# Reshaping a nanobody's interface with MoaD

The starting design is a nanobody of 119 residues, set against the strands and neighbouring loops of molybdenum cofactor biosynthesis protein MoaD from an unclassified gammaproteobacterium.

Target: MSTVTVWIPPALRGFVDGAHEMKVEASDVSSALAAVGRDHAGFLNRVLAPDGTLRPLVNIYVDEDNIRELQGLETPLADGRSVAIIPAIAGG

Starting nanobody: QVQLAETGGGLVQPGGARTLSCAASESISRFFVMGWYRQAPGKPRELVAEIKVSGRAYYGDSLKGRFTISRDNAANTVNLQMNNLAPEDTALYYCNAILRGRDSAYNYWGQGTQVTVSS

The two are predicted to dock like this:
Amino acid sequence: MSTVTVWIPPALRGFVDGAHEMKVEASDVSSALAAVGRDHAGFLNRVLAPDGTLRPLVNIYVDEDNIRELQGLETPLADGRSVAIIPAIAGG
Amino acid sequence: QVQLAETGGGLVQPGGARTLSCAASESISRFFVMGWYRQAPGKPRELVAEIKVSGRAYYGDSLKGRFTISRDNAANTVNLQMNNLAPEDTALYYCNAILRGRDSAYNYWGQGTQVTVSS
Repeated sequence: MSTVTVWIPPALRGFVDGAHEMKVEASDVSSALAAVGRDHAGFLNRVLAPDGTLRPLVNIYVDEDNIRELQGLETPLADGRSVAIIPAIAGG
Repeated sequence: QVQLAETGGGLVQPGGARTLSCAASESISRFFVMGWYRQAPGKPRELVAEIKVSGRAYYGDSLKGRFTISRDNAANTVNLQMNNLAPEDTALYYCNAILRGRDSAYNYWGQGTQVTVSS
């Protein structure tokens, strides 16, 4: 279990009560997303498809690395890592 | 305002090759990541490849090692070499660049360049 910071893009802040980032306890990317979504209805629906896979136009970076080049949603997280959610859409 | 311009599209025979180029109005070293997306008729836009300032790249799994993304700092372009093209590669190809600040991540898009692989 690691303490990580999830950076929330402007487009999703409305689903997390305006938070720009959230510190959560998580061992991998999927558990970090679940932790953010635990108290914030609708957040997971904007990031994950109904089958639990990452939506095609949502990219997630651990530090500088796209998780698609790592282990995807199962990418392990170390203490102090940053998880950035960046949709590939117009604007921020 | 960042501007991205794609070139290199056109009609190509199956098995052929194309190199797409994306020229940026600012230094390509300023972007968090640059990449190529594509959208075939009736399908959602999908990530083809992206490349970081370090030169490390990611490729979509469906490309089967046929595509190579690269940075050309002298020309200030990000290029996509596409080999062994097939009809399923027919799409509008978009350059994307992400300028990231502490509280923002702006996506910039080009207008797209059409690649058509004849059947």

Numbering is sequential along each chain, not by an antibody scheme. Every structure here is computed, and changes in binding reflect how a model judges each predicted interface rather than any measurement.

The nanobody's CDR2 faces MoaD's acidic Glu64, Asp65 and Glu69. Phe32 of CDR1 lies on MoaD's Tyr61 and Ile86, and CDR3 reaches from Trp7 and His20 to the target's C-terminal tail. Framework residues Tyr37 and Trp109 rest against MoaD's Ala88.

## R56I, D103K and Y106F

Together these substitutions are predicted to destabilize the complex severely. Arg56 in CDR2 had formed salt bridges to MoaD's Asp65 and Glu69. In CDR3, Asp103 had hydrogen-bonded to the target's Arg13 and His20, and Tyr106 had lain against its terminal glycines. The mutant has no reliable placement. Losing the salt bridges and putting lysine near Arg13 are both plausible causes.

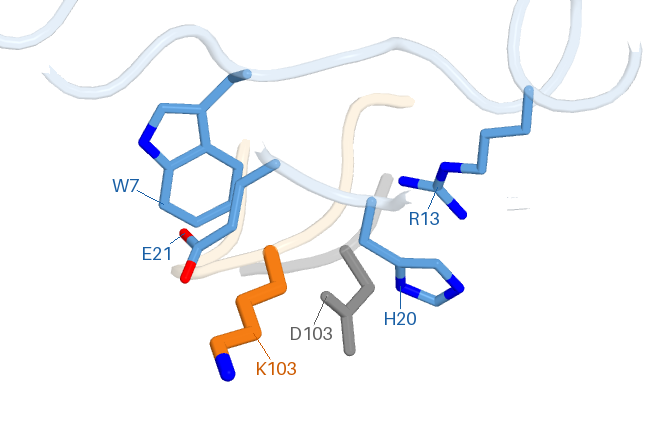
D103K beside MoaD's Trp7, Arg13, His20 and Glu21, with the old side chain gray, the new one orange and target residues blue. Each close-up shows one of several predicted models, with close polar atoms joined by dashes; the text follows the consensus of the predictions, so the two can differ.

## Y58N, S104D and N107S

This mutant is a large predicted setback. Tyr58 in CDR2 had covered MoaD's Arg68 and Glu69, while Ser104 in CDR3 only grazed Trp7 and Pro10. Asn107 had hydrogen-bonded to the target's backbone at Pro87 and Gly91. Shorter side chains at 58 and 107 may fall short of their partners, but with no dependable docking the substitutions cannot be separated.

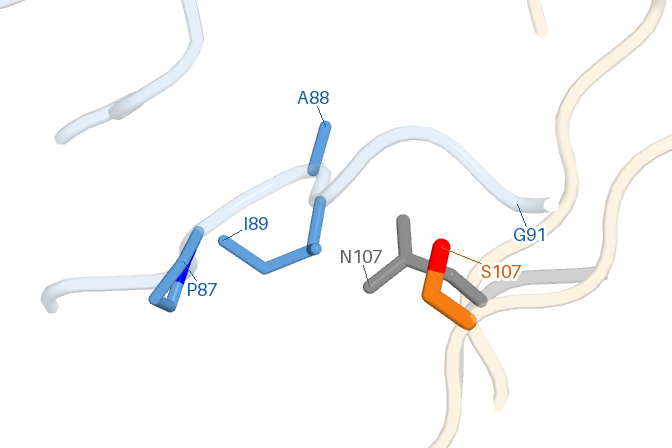
N107S with MoaD's Pro87, Ala88, Ile89 and Gly91.

## G101Y

Predicted affinity is similar to that of the best design so far, still the starting one. Neither glycine nor tyrosine at this CDR3 position holds a steady contact. Nearby, the nanobody's Arg100 gains packing on MoaD's Ile86, and Asp103 a hydrogen bond to Trp7, without evident benefit. The substitution is not kept.

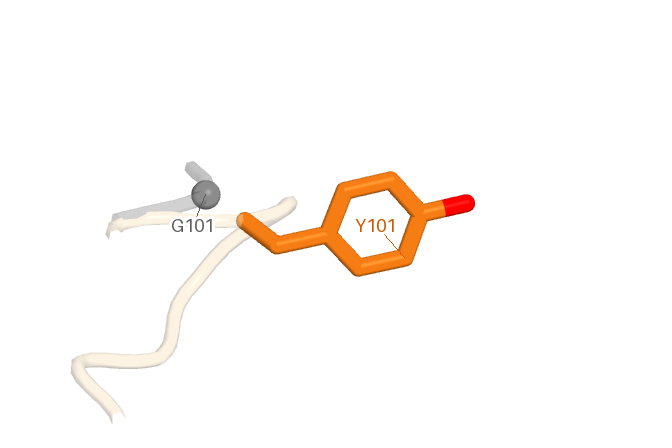
G101Y, with no target residue close enough to draw.

## F32I, Y58L and A105M

Swapping in these three is expected to give a much weaker binder. Phe32 had packed against MoaD's Tyr61 and Ile86, Tyr58 against Arg68 and Glu69, and Ala105 of CDR3 against Trp7 and Ile86. The model cannot settle on a pose. Methionine may crowd the space alanine occupied, or the lost aromatic rings may matter.

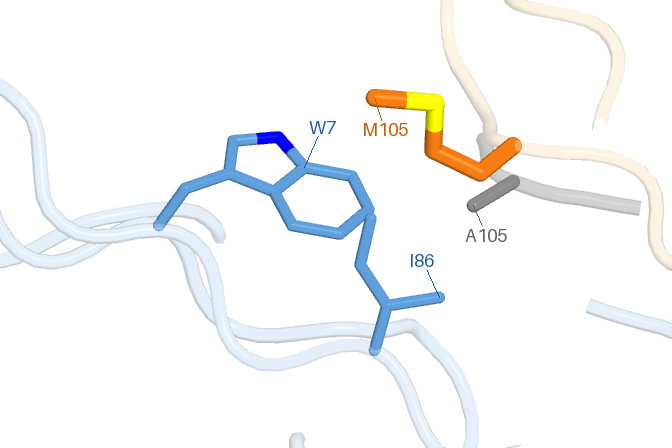
A105M near MoaD's Trp7 and Ile86, with the mutant laid onto the earlier design's pose.

## K52N, V53S and G101Y

Against the best design so far, this mutant is predicted to bind better. In CDR2, Lys52 had leaned on MoaD's Glu64 and paired with Glu69; Asn52 instead hydrogen-bonds to Asp65 and the Glu64 backbone. Ser53 bonds to Glu64, where valine made no lasting contact. Tyr101 still has no steady partner.

Elsewhere, the nanobody's Ser54 gains a bond to Glu64, Val33 packs on Tyr61 and Arg100 on Ile86, while Arg56 loses its bridge to Glu69. Since G101Y alone was neutral, the CDR2 pair probably drives the gain, with short polar side chains fitting the acidic loop more closely. All three are carried forward.

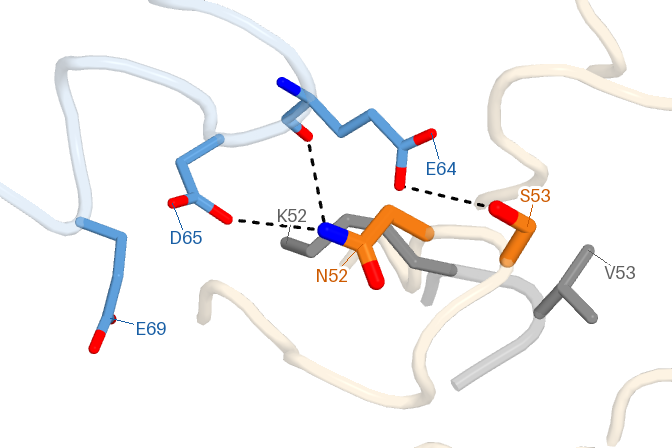
K52N and V53S with MoaD's Glu64, Asp65 and Glu69.

## S54N and S104G

This pair destabilizes the modelled complex. Asn54 preserves serine's hydrogen bond to MoaD's Glu64, and Gly104 still brushes Trp7 but no longer Pro10. Such small differences explain little, though glycine could loosen CDR3.

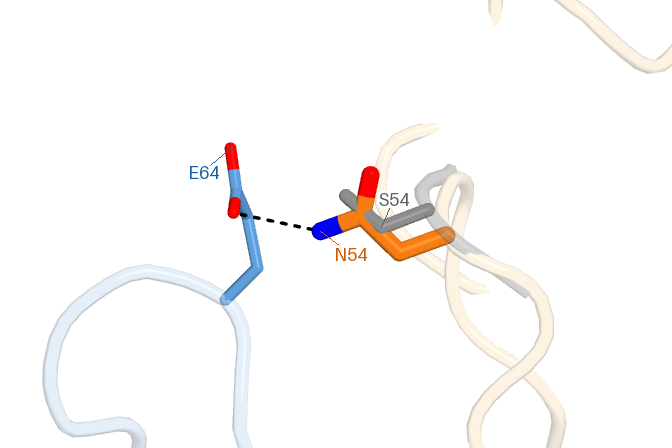
S54N beside MoaD's Glu64.

## R100Y

The prediction for R100Y is a major setback. Arg100 in CDR3 had packed against both Trp7 and Ile86 of MoaD, whereas tyrosine reaches only Trp7. Arginine's long, flexible side chain seems able to span the two in a way the rigid ring cannot.

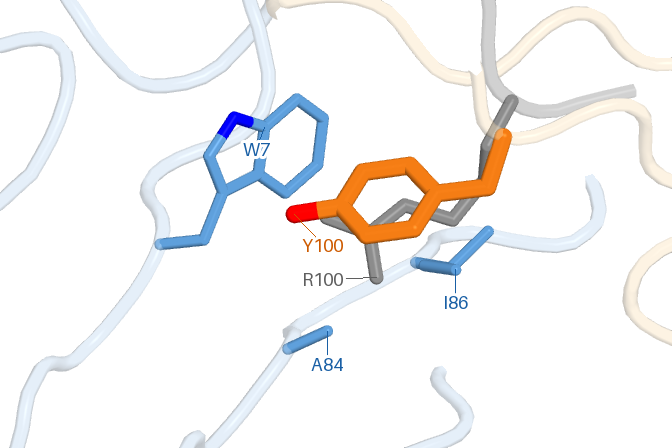
R100Y with MoaD's Trp7, Ala84 and Ile86.

## S54N

With S54N alone, computed affinity is about the same, and it is not adopted. Serine's hydrogen bond to MoaD's Glu64 fades to a glancing contact, so that bond appears dispensable. The earlier pair's loss therefore points to S104G, or to the combination.

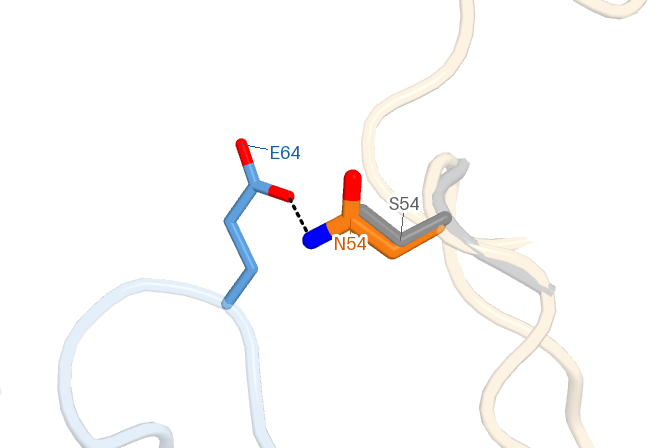
The single substitution S54N next to MoaD's Glu64.

## N52E, S53N and A57N

These CDR2 substitutions should, by prediction, leave a far weaker binder. Asn52 and Ser53 had supplied hydrogen bonds to MoaD's Glu64 and Asp65, while Ala57 scarcely met Glu69. No trustworthy pose emerges. Glu52 is the natural suspect, bringing a negative charge to an acidic loop, but it is not tested alone.

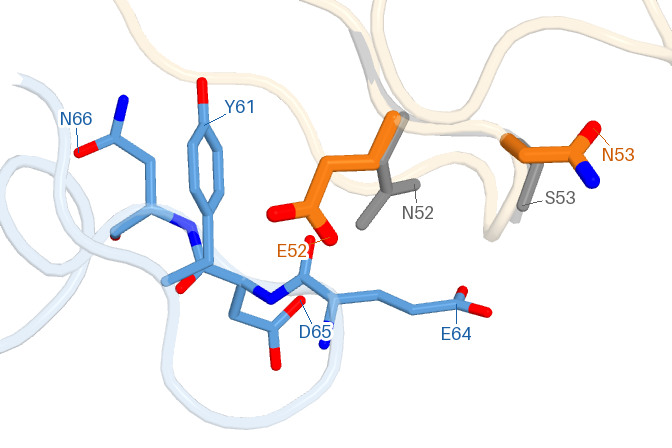
N52E and S53N near MoaD's Tyr61, Glu64, Asp65 and Asn66, with the mutant superposed on the earlier design's pose.

## Y58Q

Compared with the best design so far, Y58Q is predicted to bind worse. Tyrosine had lain across MoaD's Arg68 and Glu69. Glutamine keeps Glu69 and picks up Asn66 but leaves Arg68, and the nanobody's Val33 comes off Tyr61. A polar amide may cover this helical surface less well.

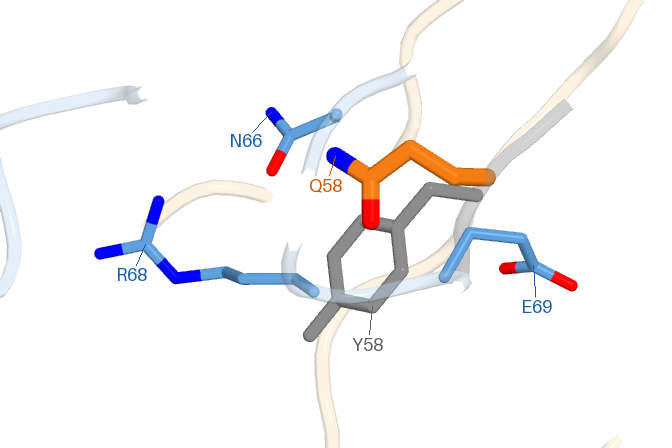
Y58Q with MoaD's Asn66, Arg68 and Glu69.

## I98V

I98V is predicted to stabilize the complex and is carried forward. Both side chains at this CDR3 position pack on MoaD's Ile86, so the contacts do not explain the gain. Removing one carbon may ease a tight hydrophobic fit.

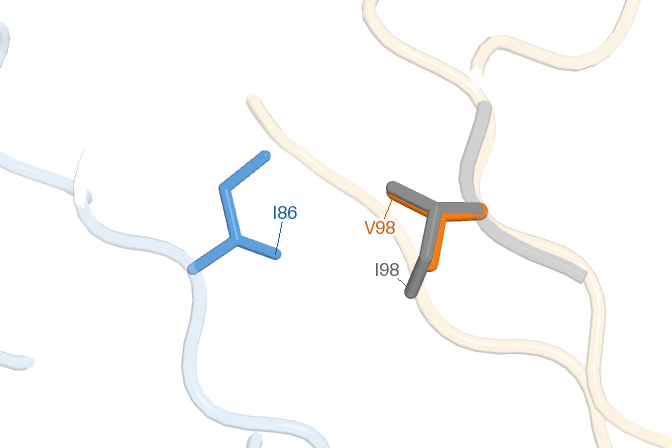
I98V against MoaD's Ile86.

## A57T

A57T comes out as a neutral change in the model and is not retained. Like alanine, threonine only skims MoaD's Glu69, suggesting that this CDR2 position is peripheral.

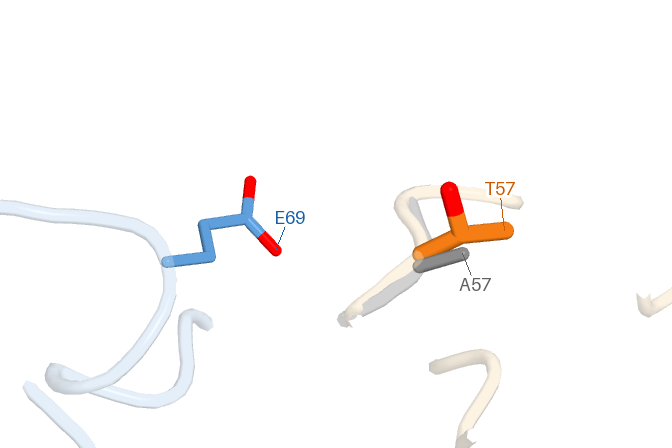
A57T near MoaD's Glu69.

## A57T, D103E and Y106R

Predicted affinity is lower for this mutant. Thr57 again only grazes MoaD's Glu69, and position 106 now lacks steady contact as either tyrosine or arginine. Asp103, which at this stage forms a salt bridge with the target's Arg13, is more informative. Glutamate keeps the hydrogen bond to His20 and the backbone-mediated one to Arg13, but loses the bridge and the bond to Trp7. The nanobody's Arg100 also leaves Ile86. The longer acid probably fits less well, although Y106R may contribute.

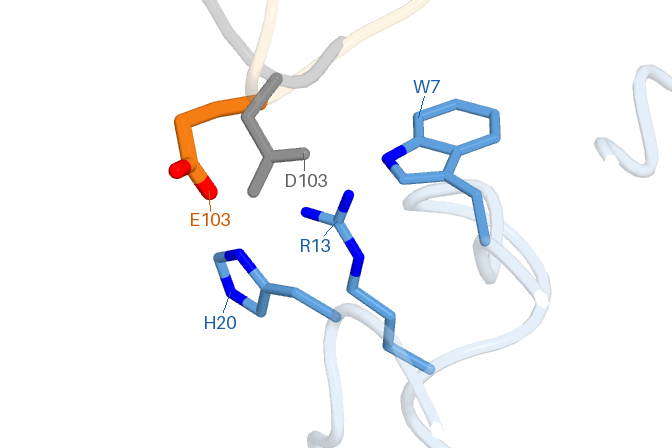
D103E with MoaD's Trp7, Arg13 and His20.

## S54A and Y59D

Swapping in this CDR2 pair gives a stronger predicted binder, and both are kept. Ala54 gives up serine's hydrogen bond to MoaD's Glu64 and hardly touches it. The nanobody's position 59 has no steady contact before or after. The contacts offer no explanation, and neither substitution can be credited alone.

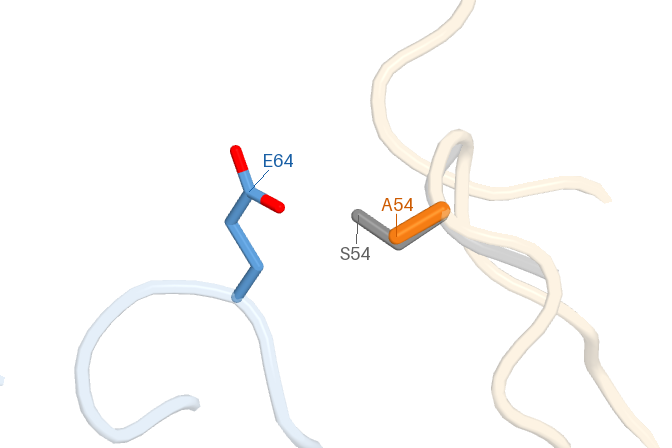
S54A beside MoaD's Glu64.

## E50D

Against the best design so far, E50D is expected to bind about equally well. The shorter acid at the base of CDR2 keeps both hydrogen bonds, to MoaD's Tyr61 and Asn66, and loses only the packing on Tyr61. Those bonds may be what counts here. Glu50 stays.

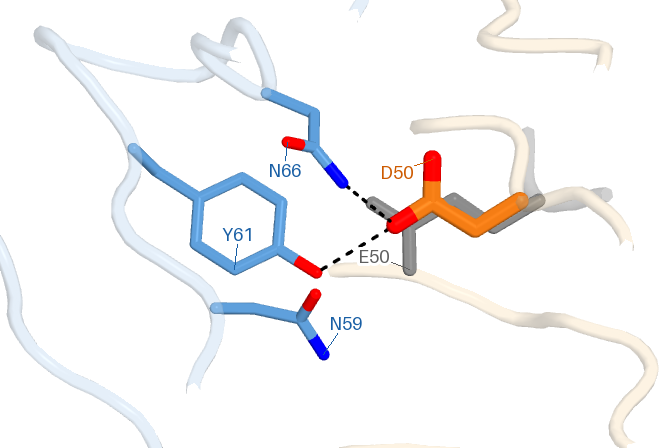
E50D with MoaD's Asn59, Tyr61 and Asn66.

## Y58L

Y58L leaves the modelled complex about as stable and is not adopted. Leucine retains tyrosine's packing on MoaD's Arg68 and Glu69 and adds Asn66, though the nanobody's Arg100 slips off Trp7. Set beside glutamine, this suggests that nonpolar coverage matters more than aromaticity. It also shifts suspicion for the earlier triple mutant toward F32I or A105M, although the background differs.

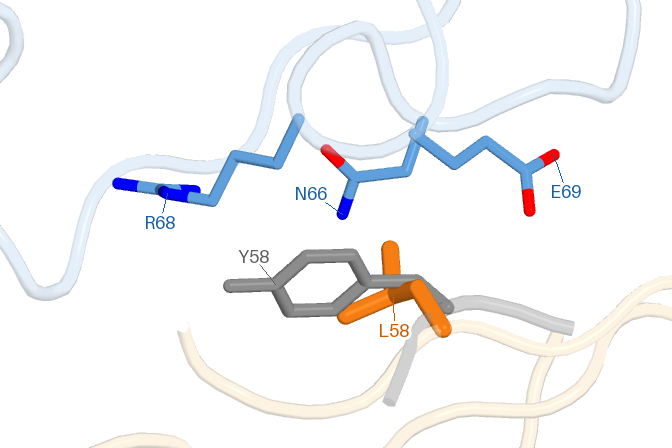
Y58L with MoaD's Asn66, Arg68 and Glu69.

## The resulting design

The best design overall carries K52N, V53S, S54A, Y59D, I98V and G101Y. It is predicted to bind far better than the start, with a confidently modelled interface.

Final nanobody: QVQLAETGGGLVQPGGARTLSCAASESISRFFVMGWYRQAPGKPRELVAEINSAGRAYDGDSLKGRFTISRDNAANTVNLQMNNLAPEDTALYYCNAVLRYRDSAYNYWGQGTQVTVSS

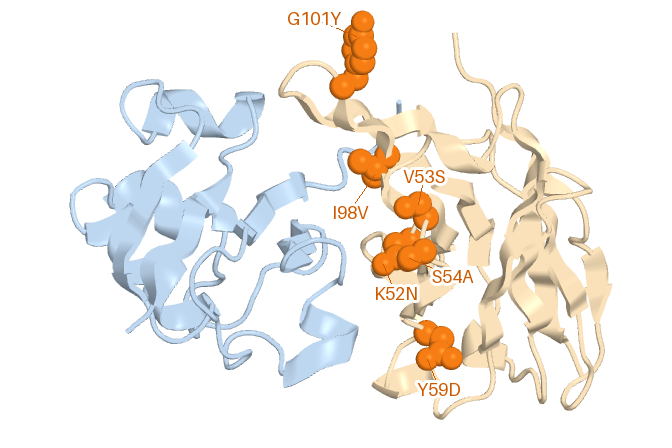
The final complex, with MoaD pale blue, the nanobody pale orange and side chains that differ from the start as orange spheres.

## What MoaD wants from a binder

The predictions favor close packing over MoaD's Trp7, Tyr61 and Ile86, supplied by the nanobody's Phe32, Val33, Val98, Arg100 and Ala105. Valine is preferred to isoleucine at 98, and arginine strongly to tyrosine at 100. Beside this patch, Asp103 suits the target's Trp7, Arg13 and His20.

Around MoaD's acidic loop, they favor a neutral hydrogen-bonding Asn52, with Arg56 paired to the target's Asp65. The binder's position 50 accepts either acid for bonding to Tyr61 and Asn66, and 58 takes tyrosine or leucine over Arg68 and Glu69. Tyr37, Asn107 and Trp109 hold the target's C-terminal stretch around Ala88, while binder positions 54, 57 and 101 appear tolerant.

The clearest substitutions to avoid are R100Y and Y58Q. On evidence from combined mutants only, the predictions also argue against an acid at 52, a longer or positive residue at 103, glycine at 104 and extra bulk at 105.